# Antibody Fv substitutions at a capsid protein interface

## The starting design

The starting design is an antibody Fv, made of heavy and light variable domains, set against a capsid protein.

Target sequence: MNVRIEINSTKDILAKRKLQDDGPAQQLFTKECALCFNNYVPFKSGTLKDLDVKTNVDNIVYYAPYARKQYYENKGNGIGGVNRNGQRGKLWDKRAWSDHRDEIINKVADFVGGKRV

Starting design: VH: EVQLQESGPSLVKPSQTLSLTCSVTGDSDSDDVWSWIRKFPGNKLEYMGYIDGDGDTEYHPSLKSRISITRDTSKNQHYLQLSSVTTEDTATYYCANLHKNYWGEGTLVTVSA VL: DIVLTQSPATLSVTPGDSVSLSCRASQSVEEILHWYQQKSHESPRLLIKYASTLVSGIPSRFSGSGSGTDFTLSINSVETEDFGMYFCQQGLEFPPTFGGGTKLEIK

Here is the predicted structure of the unmutated complex.
């Protein structure tokens, strides 16, 4: 069963910073989220995080038949896992966002260059 | 380049345990998903199960009571054990990583008295 | 389990013919449908992934289409090396499942 992660609208995020959303900002935001989540997704080899992932304009889908099991049940015992001095494991979107939200938001804000609404 | 090779007995008696080894060589990462797949006479393919980098397994429901997949990461090997075999377990057995399109050469195991 | 039904079971053609192989799923597999070729005494060879993406190194005469429950593998101008078995495989739900295959043989 796949895992689909819905990505918040950049319009709301940019409005809080008094910035105008341009056309590509949503796509950039979703790509930056996907890059950030990549360090938190199980399997350092890339089988889940690199091969079976689709990044759409406003969502990220992990298509492996075991993706949902990894999202809820991964114990972090693989190489690069939370129990092996890394970050990979379950709930990877939530953990990555908690750790990196300001960095991701700042990249989107820098991209739109202080554009006023 | 990654290579997979199955090894083990080609003939097993009914009621015994089928035991196979998959050896992975080349530039591979042990933190991956390694599967066993079999092809019956008549060209039917069945996904048997996998072991992942977390050490966890998931098995086809019809095999769950008699299958075990294990690994030795230091040897870069993973193993299939299928207990209480019958002649209906006669098949060519493959180890694989479906997502990276890695397949072993396959090994025919015949279950016969 | 998601059942994949392939048709026809056997397809007899002359080199140069164009053909289409069908795979029907018992429920939607979205786009998570892959096509393999398997020749005698060889391991399966991935041709098409995610319904329509041609795998690197596979000749462009192979193409795939479809989504949901109905999928097609097409071979434009069959060559002699194309004869063999063709399987579809769904990767959406565990366990992954395979179709029964279509044998492509020389007429």
């Amino acid at each position: 069963m796949n895992v689909r992660i819905e990505i918040n609208s950049t319009k709301d995020i940019l409005a809080k910073r008094k910035l105008q959303d341009d056309g590509p900002a949503q796509q950039l935001f979703t790509k930056e989220c996907a890059l950030c989540f990549n360090n938190y997704v199980p399997f350092k080899s890339g089988t889940l995080k690199d091969l079976d992932v689709k990044t759409n304009v406003d969502n990220i889908v992990y298509y492996a038949p075991y993706a949902r099991k990894q999202y809820y049940e991964n114990k972090g015992n693989g190489i690069g896992g939370v129990n092996r001095n890394g970050q990979r494991g379950k709930l990877w979107d939530k953990r990555a966002w908690s750790d990196h939200r300001d960095e991701i938001i700042n990249k989107v804000a820098d991209f739109v260059g202080g554009k006023r609404v | 380049e990654v290579q997979l090779q199955e090894s083990g007995p080609s003939l097993v008696k009914p009621s015994q345990t089928l035991s196979l080894t998959c050896s992975v060589t080349g530039d591979s990462d042990s933190d991956d998903v390694w599967s066993w797949i079999r092809k019956f006479p008549g060209n039917k393919l069945e996904y048997m199960g996998y072991i992942d980098g977390d050490g966890d397994t998931e098995y086809h429901p019809s095999l769950k009571s008699r299958i075990s997949i294990t690994r030795d990461t230091s040897k870069n090997q993973h193993y299939l054990q299928l207990s209480s075999v019958t002649t209906e377990d006669t098949a060519t057995y493959y180890c694989a990583n479906l997502h990276k399109n890695y397949w072993g050469e396959g090994t025919l195991v015949t279950v016969s008295a | 389990d998601i059942v994949l039904t392939q048709s026809p079971a056997t397809l007899s053609v002359t080199p140069g013919d164009s053909v289409s192989l069908s795979c029907r799923a018992s429920q939607s597999v979205e786009e998570i449908l892959h096509w393999y070729q398997q020749k005698s005494h060889e391991s399966p060879r991935l041709l098409i992934k995610y319904a329509s993406t041609l795998v690197s190194g596979i000749p462009s005469r192979f193409s795939g289409s479809g989504s949901g429950t109905d999928f097609t593998l097409s071979i434009n101008s069959v060559e002699t090396e194309d004869f063999g078995m063709y399987f579809c495989q769904q990767g959406l739900e565990f366990p992954p499942t395979f179709g029964g295959g279509t044998k492509l043989e020389i007429k």

All structures and binding outcomes here are computer predictions, and none has been measured. Antibody residues carry the prefix H: (heavy) or L: (light), and target residues carry none. Numbering is sequential along each chain.

CDR-H1 lies against the target loop around Phe43 and Ser45, while the aspartates of CDR-H2 reach Lys69, Gln70 and the loop from Lys75 to Asn77. CDR-H3 sits by Thr47 and Asp52. The light chain meets Asp52, Tyr63, Pro65 and the target's N-terminus.

## L:Glu30→Ser and L:Leu92→Lys

L:Glu30 in CDR-L1 grazes Asn2 and Tyr63. L:Leu92 in CDR-L3 rests against Asn2 and shares a backbone hydrogen bond with Met1.

After these substitutions, the Fv is predicted to hold the target far more loosely than the starting design does. No reliable pose emerges. Added positive charge near the target's N-terminus may be unfavorable, but the two changes cannot be separated.

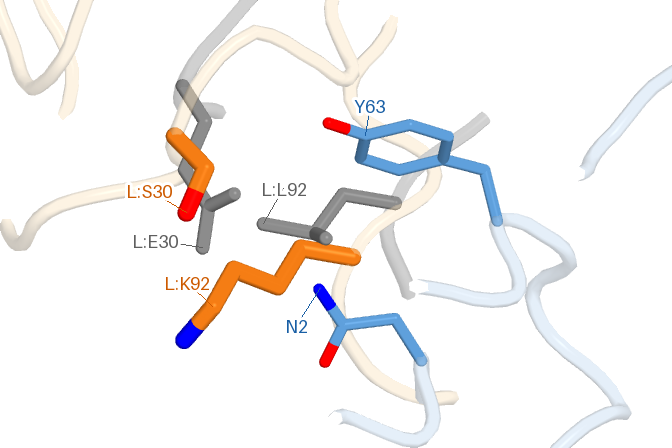
L:Leu92→Lys and L:Glu30→Ser near Asn2 and Tyr63, with old side chains in gray, new ones in orange and target residues in blue. Here and below, any dashes link polar atoms that lie close in one sampled model; the text counts only contacts that most of the models share.

## L:Gly91→Trp and L:Leu92→Phe

L:Gly91 in CDR-L3 has no side chain and only brushes Ala64 and Pro65. Its neighbor L:Leu92 contacts Met1 and Asn2.

The change seems to help predicted binding, and both substitutions are carried forward. L:Trp91 lies against Ala64, Pro65 and Tyr66, whereas L:Phe92 loses the backbone hydrogen bond and touches the target only lightly. The indole ring plausibly covers nonpolar surface that glycine leaves bare, although its effect is not isolated.

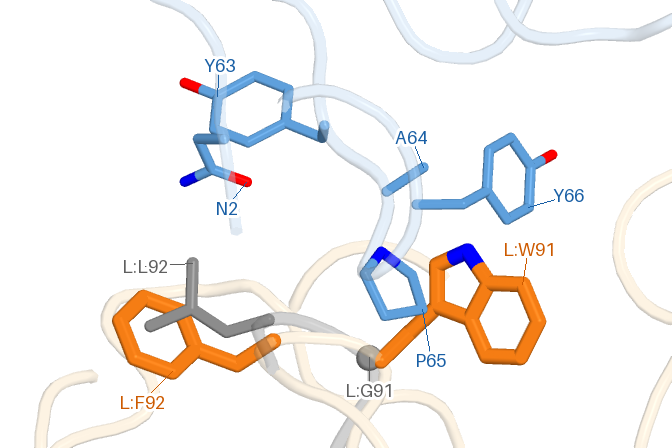
L:Leu92→Phe and L:Gly91→Trp with Asn2 and Tyr63 through Tyr66.

## H:Asp31→Gly and H:Asp56→Ala

H:Asp31 in CDR-H1 nestles among Phe43, Lys44, Gly78 and Ile79, and hydrogen-bonds to the backbone of Lys44, Ser45 and Gly80. H:Asp56 in CDR-H2 forms salt bridges with Lys69 and Lys75.

If both are replaced, predicted binding falls sharply. H:Gly31 merely skims Phe43 and Ile79, and H:Ala56 makes no stable contact. New hydrogen bonds from H:Asp54 to Gly78 and L:Trp91 to Asp52 apparently cannot make up for the missing carboxylates.

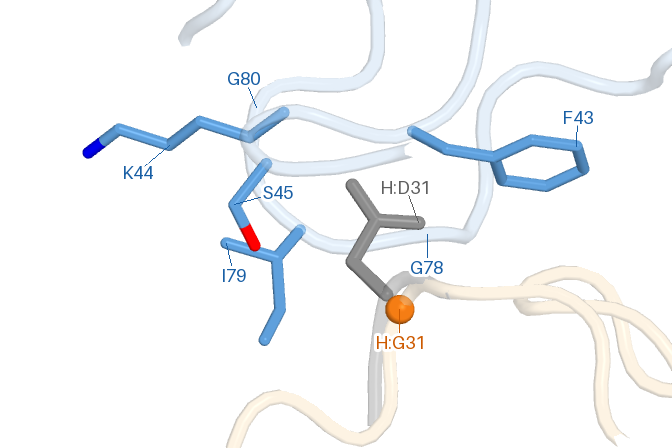
H:Asp31→Gly with Phe43 through Ser45 and Gly78 through Gly80.

## H:His99→Asp and H:Lys100→Leu

Both CDR-H3 residues rest against Thr47. H:His99 also hydrogen-bonds to Asp52, and H:Lys100 to the Ser45 backbone.

This pair greatly weakens modelled binding. H:Asp99 gains a hydrogen bond to Tyr66 but brings its negative charge close to Asp52. H:Leu100 has no side-chain donor for Ser45, and CDR-H1 also loses some of its bonds to that residue. Charge repulsion and lost hydrogen bonds probably both contribute.

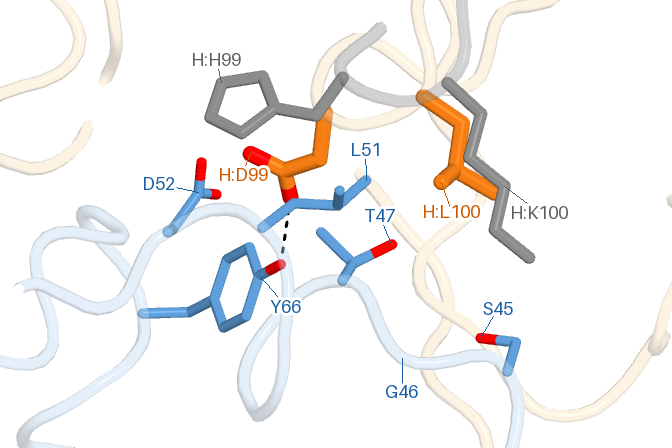
H:His99→Asp and H:Lys100→Leu with Ser45, Thr47, Leu51, Asp52 and Tyr66.

## H:Asp54→Ser and H:Asp56→Ser

In CDR-H2, H:Asp54 hydrogen-bonds to the backbone of Lys75, Gly76 and Asn77, while H:Asp56 pairs with Lys69 and Lys75.

With serine at both positions, computed binding is far below that of the best design so far. The model finds no dependable pose. Serine is polar but short and neutral, so it probably cannot replace carboxylates facing lysines and backbone amides.

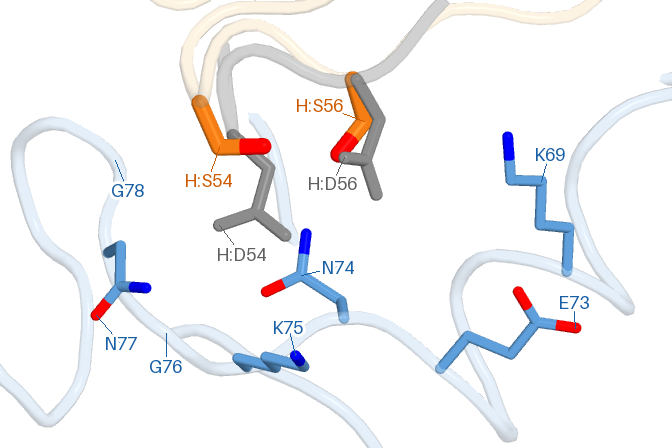
H:Asp54→Ser and H:Asp56→Ser with Lys69 and Glu73 through Gly78.

## H:Asp31→Pro and L:Tyr50→Leu

H:Asp31 ties together the target loops bearing Lys44 and Gly80. L:Tyr50 in CDR-L2 lies against Asp52 and hydrogen-bonds to it.

Against this mutant, the predicted advantage goes to the best design so far. H:Pro31 has no lasting contact, L:Leu50 meets Tyr63 instead of Asp52, and H:Asp29 and H:Lys100 lose their bonds to Ser45. Proline lacks both a carboxylate and a backbone NH, and leucine lacks a hydroxyl, so lost hydrogen bonding is a likely cause.

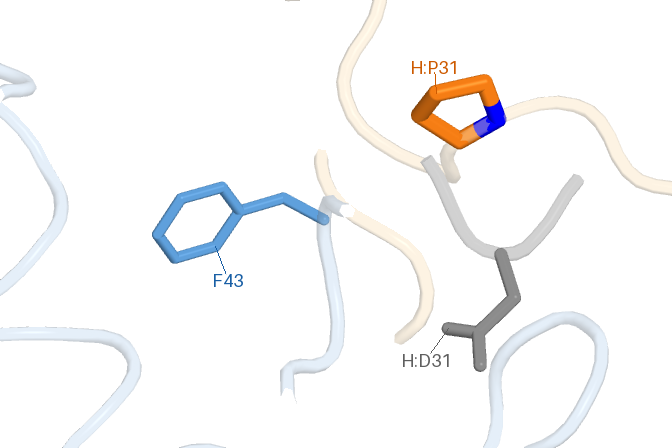
H:Asp31→Pro near Phe43, with the earlier binder superimposed on the new pose.

## H:His99→Asp and L:Trp91→Asp

H:His99 contacts Thr47 and Asp52, and L:Trp91 covers Ala64, Pro65 and Tyr66.

After these substitutions, the Fv is expected to grip the target much more loosely than the best design so far. Its placement is uncertain. One new carboxylate would sit near Asp52 and the other on a largely nonpolar patch, both plausibly poor settings for a negative charge.

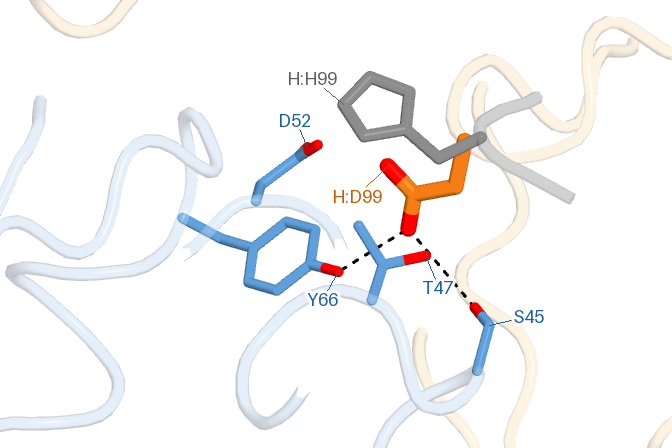
H:His99→Asp with Ser45, Thr47, Asp52 and Tyr66.

## L:Trp91→Asp and L:Phe92→Leu

L:Trp91 spans Ala64 to Tyr66, while L:Phe92 makes only glancing contact with Met1, Asn2 and Pro65.

This change seems to hurt predicted binding severely, and no trustworthy pose results. Leucine is the starting residue at L:92, and aspartate at L:91 also appears in the preceding mutant. Suspicion therefore falls on exchanging the aromatic ring at L:91 for a small, charged group.

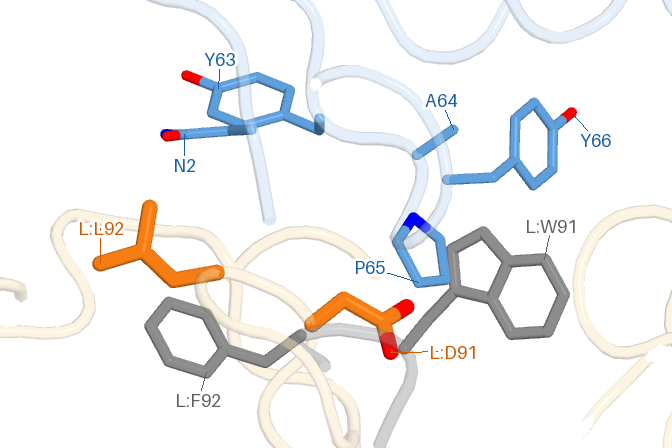
L:Trp91→Asp and L:Phe92→Leu with Asn2 and Tyr63 through Tyr66.

## H:His99→Gly and L:Phe92→Leu

H:His99 leans on Thr47 and hydrogen-bonds to Asp52. L:Phe92 sits loosely by the target's N-terminus.

If these substitutions are applied, predicted binding rises, and the mutant becomes the best design so far. L:Leu92 regains its contact with Asn2 and its backbone bond to Met1, while L:Phe94 and L:Pro96 settle against Pro65. H:Gly99 hardly reaches Thr47 and gives up the Asp52 bond. Better seating of CDR-L3 may outweigh that loss, and glycine may relieve crowding, but neither substitution can be credited alone.

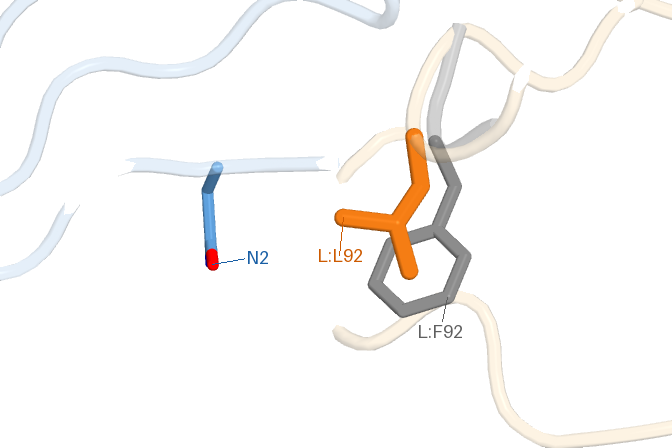
L:Phe92→Leu beside Asn2.

## H:Tyr50→Arg and L:Ile32→Leu

H:Tyr50 in CDR-H2 rests against Tyr66, and L:Ile32 in CDR-L1 against Tyr63.

Together the substitutions strongly weaken computed binding, leaving no well-defined pose. Arginine removes an aromatic partner for Tyr66 and adds positive charge near Lys69. That looks more disruptive than exchanging isoleucine for leucine, though the altered branching could also matter.

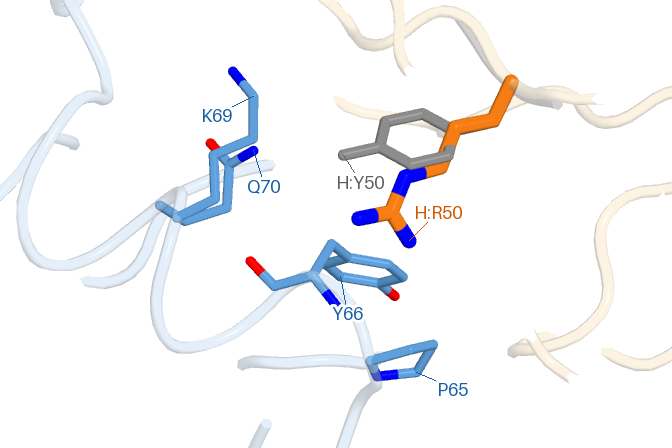
H:Tyr50→Arg with Pro65, Tyr66, Lys69 and Gln70, the mutant superimposed on the earlier design's pose.

## H:Asp31→Gly and H:Gly99→Ile

H:Asp31 bonds to the backbone of Lys44, Ser45 and Gly80. H:Gly99 just grazes Thr47.

For this mutant, predicted binding is far down relative to the best design so far. The model cannot place the Fv with confidence. Losing the H:Asp31 hydrogen bonds is a likely cost, and a bulky, branched residue at H:99 may add crowding.

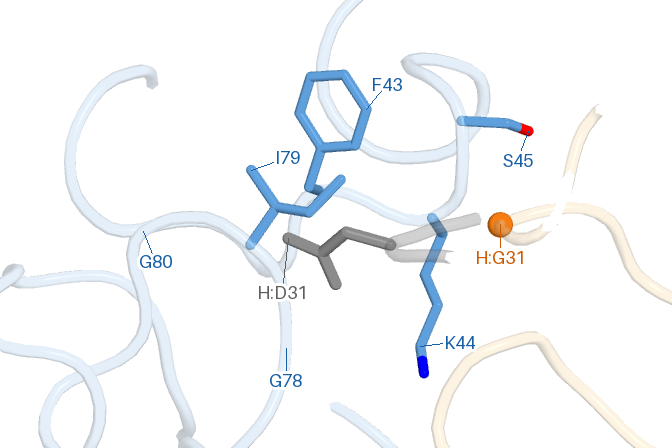
H:Asp31→Gly with Phe43 through Ser45 and Gly78 through Gly80.

## H:Asp29→Pro and H:Val33→Ala

In CDR-H1, H:Asp29 hydrogen-bonds to Ser45 and touches Ile79, while H:Val33 fits against Phe43 and Tyr66.

The predicted comparison favors the best design so far by a wide margin. H:Pro29 makes no persistent contact, and H:Ala33 keeps Tyr66 but no longer reaches Phe43. The unchanged H:Asp31 also loses its backbone bond to Ser45 and its packing with Lys44 and Gly78, suggesting that its neighbors help position it.

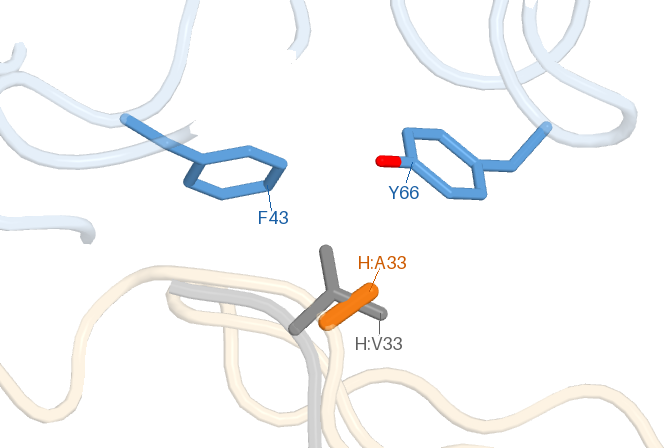
H:Val33→Ala with Phe43 and Tyr66.

## H:Asp54→Thr and L:Leu92→Val

H:Asp54 lies against Asn74 and Lys75, forms a salt bridge with the latter, and bonds to the backbone from Lys75 to Asn77. L:Leu92 contacts Met1 and Asn2.

After these substitutions, the Fv is predicted to bind more loosely than the best design so far. H:Thr54 only skirts the loop, and H:Asp31 loses its bond to Gly80. L:Val92 keeps the Met1 backbone bond but not the Asn2 packing. As with serine, a neutral hydroxyl at H:54 appears a poor stand-in for a carboxylate, though valine may share the cost.

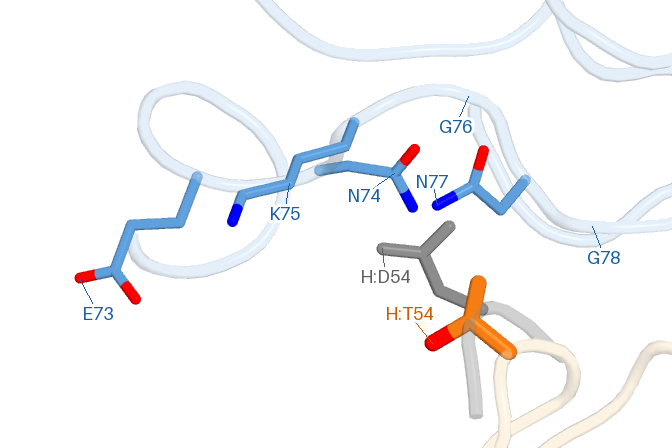
H:Asp54→Thr with Glu73 through Gly78.

## L:Glu93→Arg and L:Pro96→Lys

In CDR-L3, L:Glu93 lightly touches Met1 and Pro65, and L:Pro96 sits against Pro65.

The change seems to do great harm to modelled binding, with no convincing pose. Lysine puts a long, charged chain at a compact nonpolar contact and may reshape the loop. Reversing the charge near the target's N-terminus could add to the penalty.

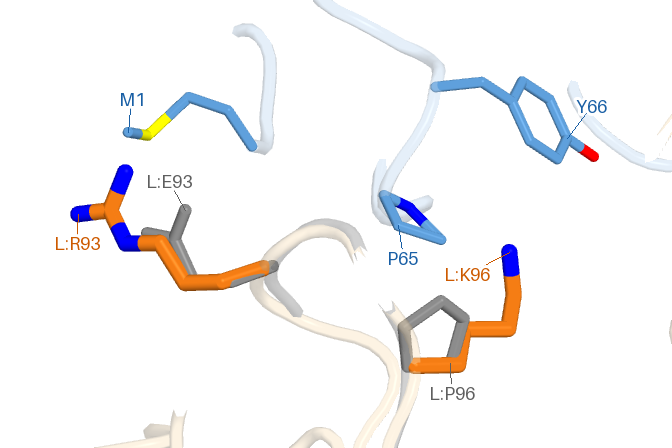
L:Glu93→Arg and L:Pro96→Lys with Met1, Pro65 and Tyr66, the mutant superimposed on the earlier design's pose.

## L:Tyr50→Phe and L:Phe94→Pro

L:Tyr50 hydrogen-bonds to Asp52, and L:Phe94 in CDR-L3 lies against Pro65.

If both are substituted, computed binding drops steeply. L:Phe50 meets Tyr63 instead of Asp52, as leucine does, and L:Pro94 contacts Met1 rather than Pro65. H:Glu58 gains a salt bridge with Lys69, but H:Asp54 loses its own with Lys75. The missing hydroxyl and an altered CDR-L3 may together shift the interface.

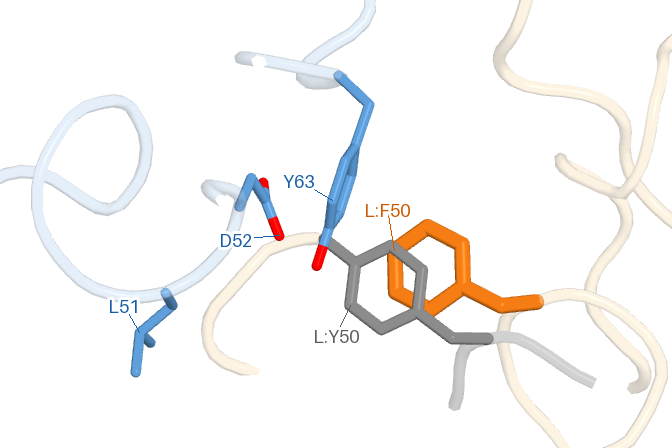
L:Tyr50→Phe with Leu51, Asp52 and Tyr63.

## H:Tyr50→Met and H:Gly99→Val

H:Tyr50 abuts Tyr66, while H:Gly99 makes only faint contact with Thr47.

These substitutions greatly weaken predicted binding. H:Met50 still reaches Tyr66, and H:Val99 fits against Thr47 and Tyr66, yet H:Asp29 and H:Asp31 lose hydrogen bonds to Ser45. Added bulk at H:99 may push CDR-H1 out of place, consistent with the isoleucine mutant, although the lost aromatic ring could also contribute.

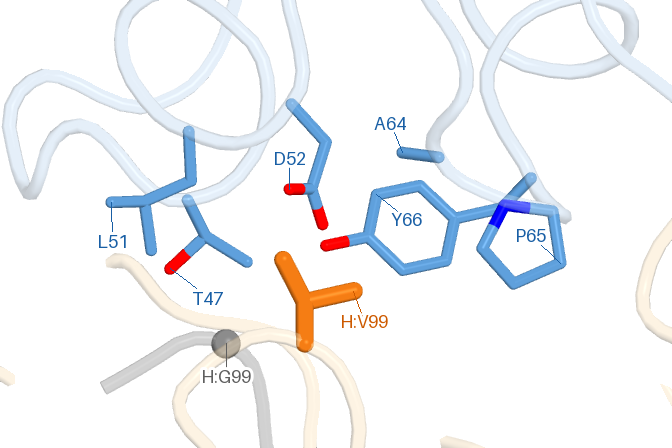
H:Gly99→Val with Thr47, Leu51, Asp52 and Ala64 through Tyr66.

## The best design and what the target favors

The best design overall differs from the start by L:Gly91→Trp and H:His99→Gly, with L:Leu92 restored. It has a confidently modelled interface and is predicted to bind far better than the starting design.

Final design: VH: EVQLQESGPSLVKPSQTLSLTCSVTGDSDSDDVWSWIRKFPGNKLEYMGYIDGDGDTEYHPSLKSRISITRDTSKNQHYLQLSSVTTEDTATYYCANLGKNYWGEGTLVTVSA VL: DIVLTQSPATLSVTPGDSVSLSCRASQSVEEILHWYQQKSHESPRLLIKYASTLVSGIPSRFSGSGSGTDFTLSINSVETEDFGMYFCQQWLEFPPTFGGGTKLEIK

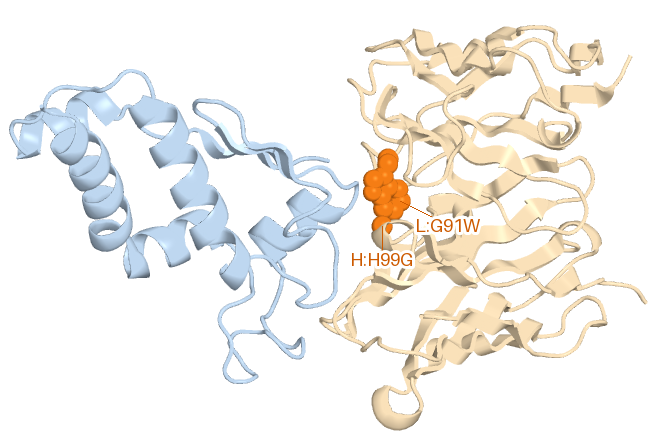
The final complex, with the target in pale blue, the binder in pale orange and side chains that differ from the start as orange spheres.

Because substitutions come in pairs, preferences at single positions remain inferences. On the polar side of the interface, the predictions favor aspartates: H:Asp29 at Ser45, H:Asp31 and H:Asp54 against target loop backbones, and H:Asp56 by Lys69 and Lys75. They also favor the side-chain donors of H:Lys100 toward Ser45 and L:Tyr50 toward Asp52.

Around Phe43, Pro65 and Tyr66, they favor aromatic and nonpolar residues, namely L:Trp91, H:Tyr50, L:Phe94, L:Pro96 and H:Val33. Leucine suits L:92 beside the N-terminus, and glycine suits H:99.

The predictions disfavor neutralizing those aspartates, introducing proline into CDR-H1, placing charge on the Pro65–Tyr66 patch, and putting an acidic or branched side chain at H:99.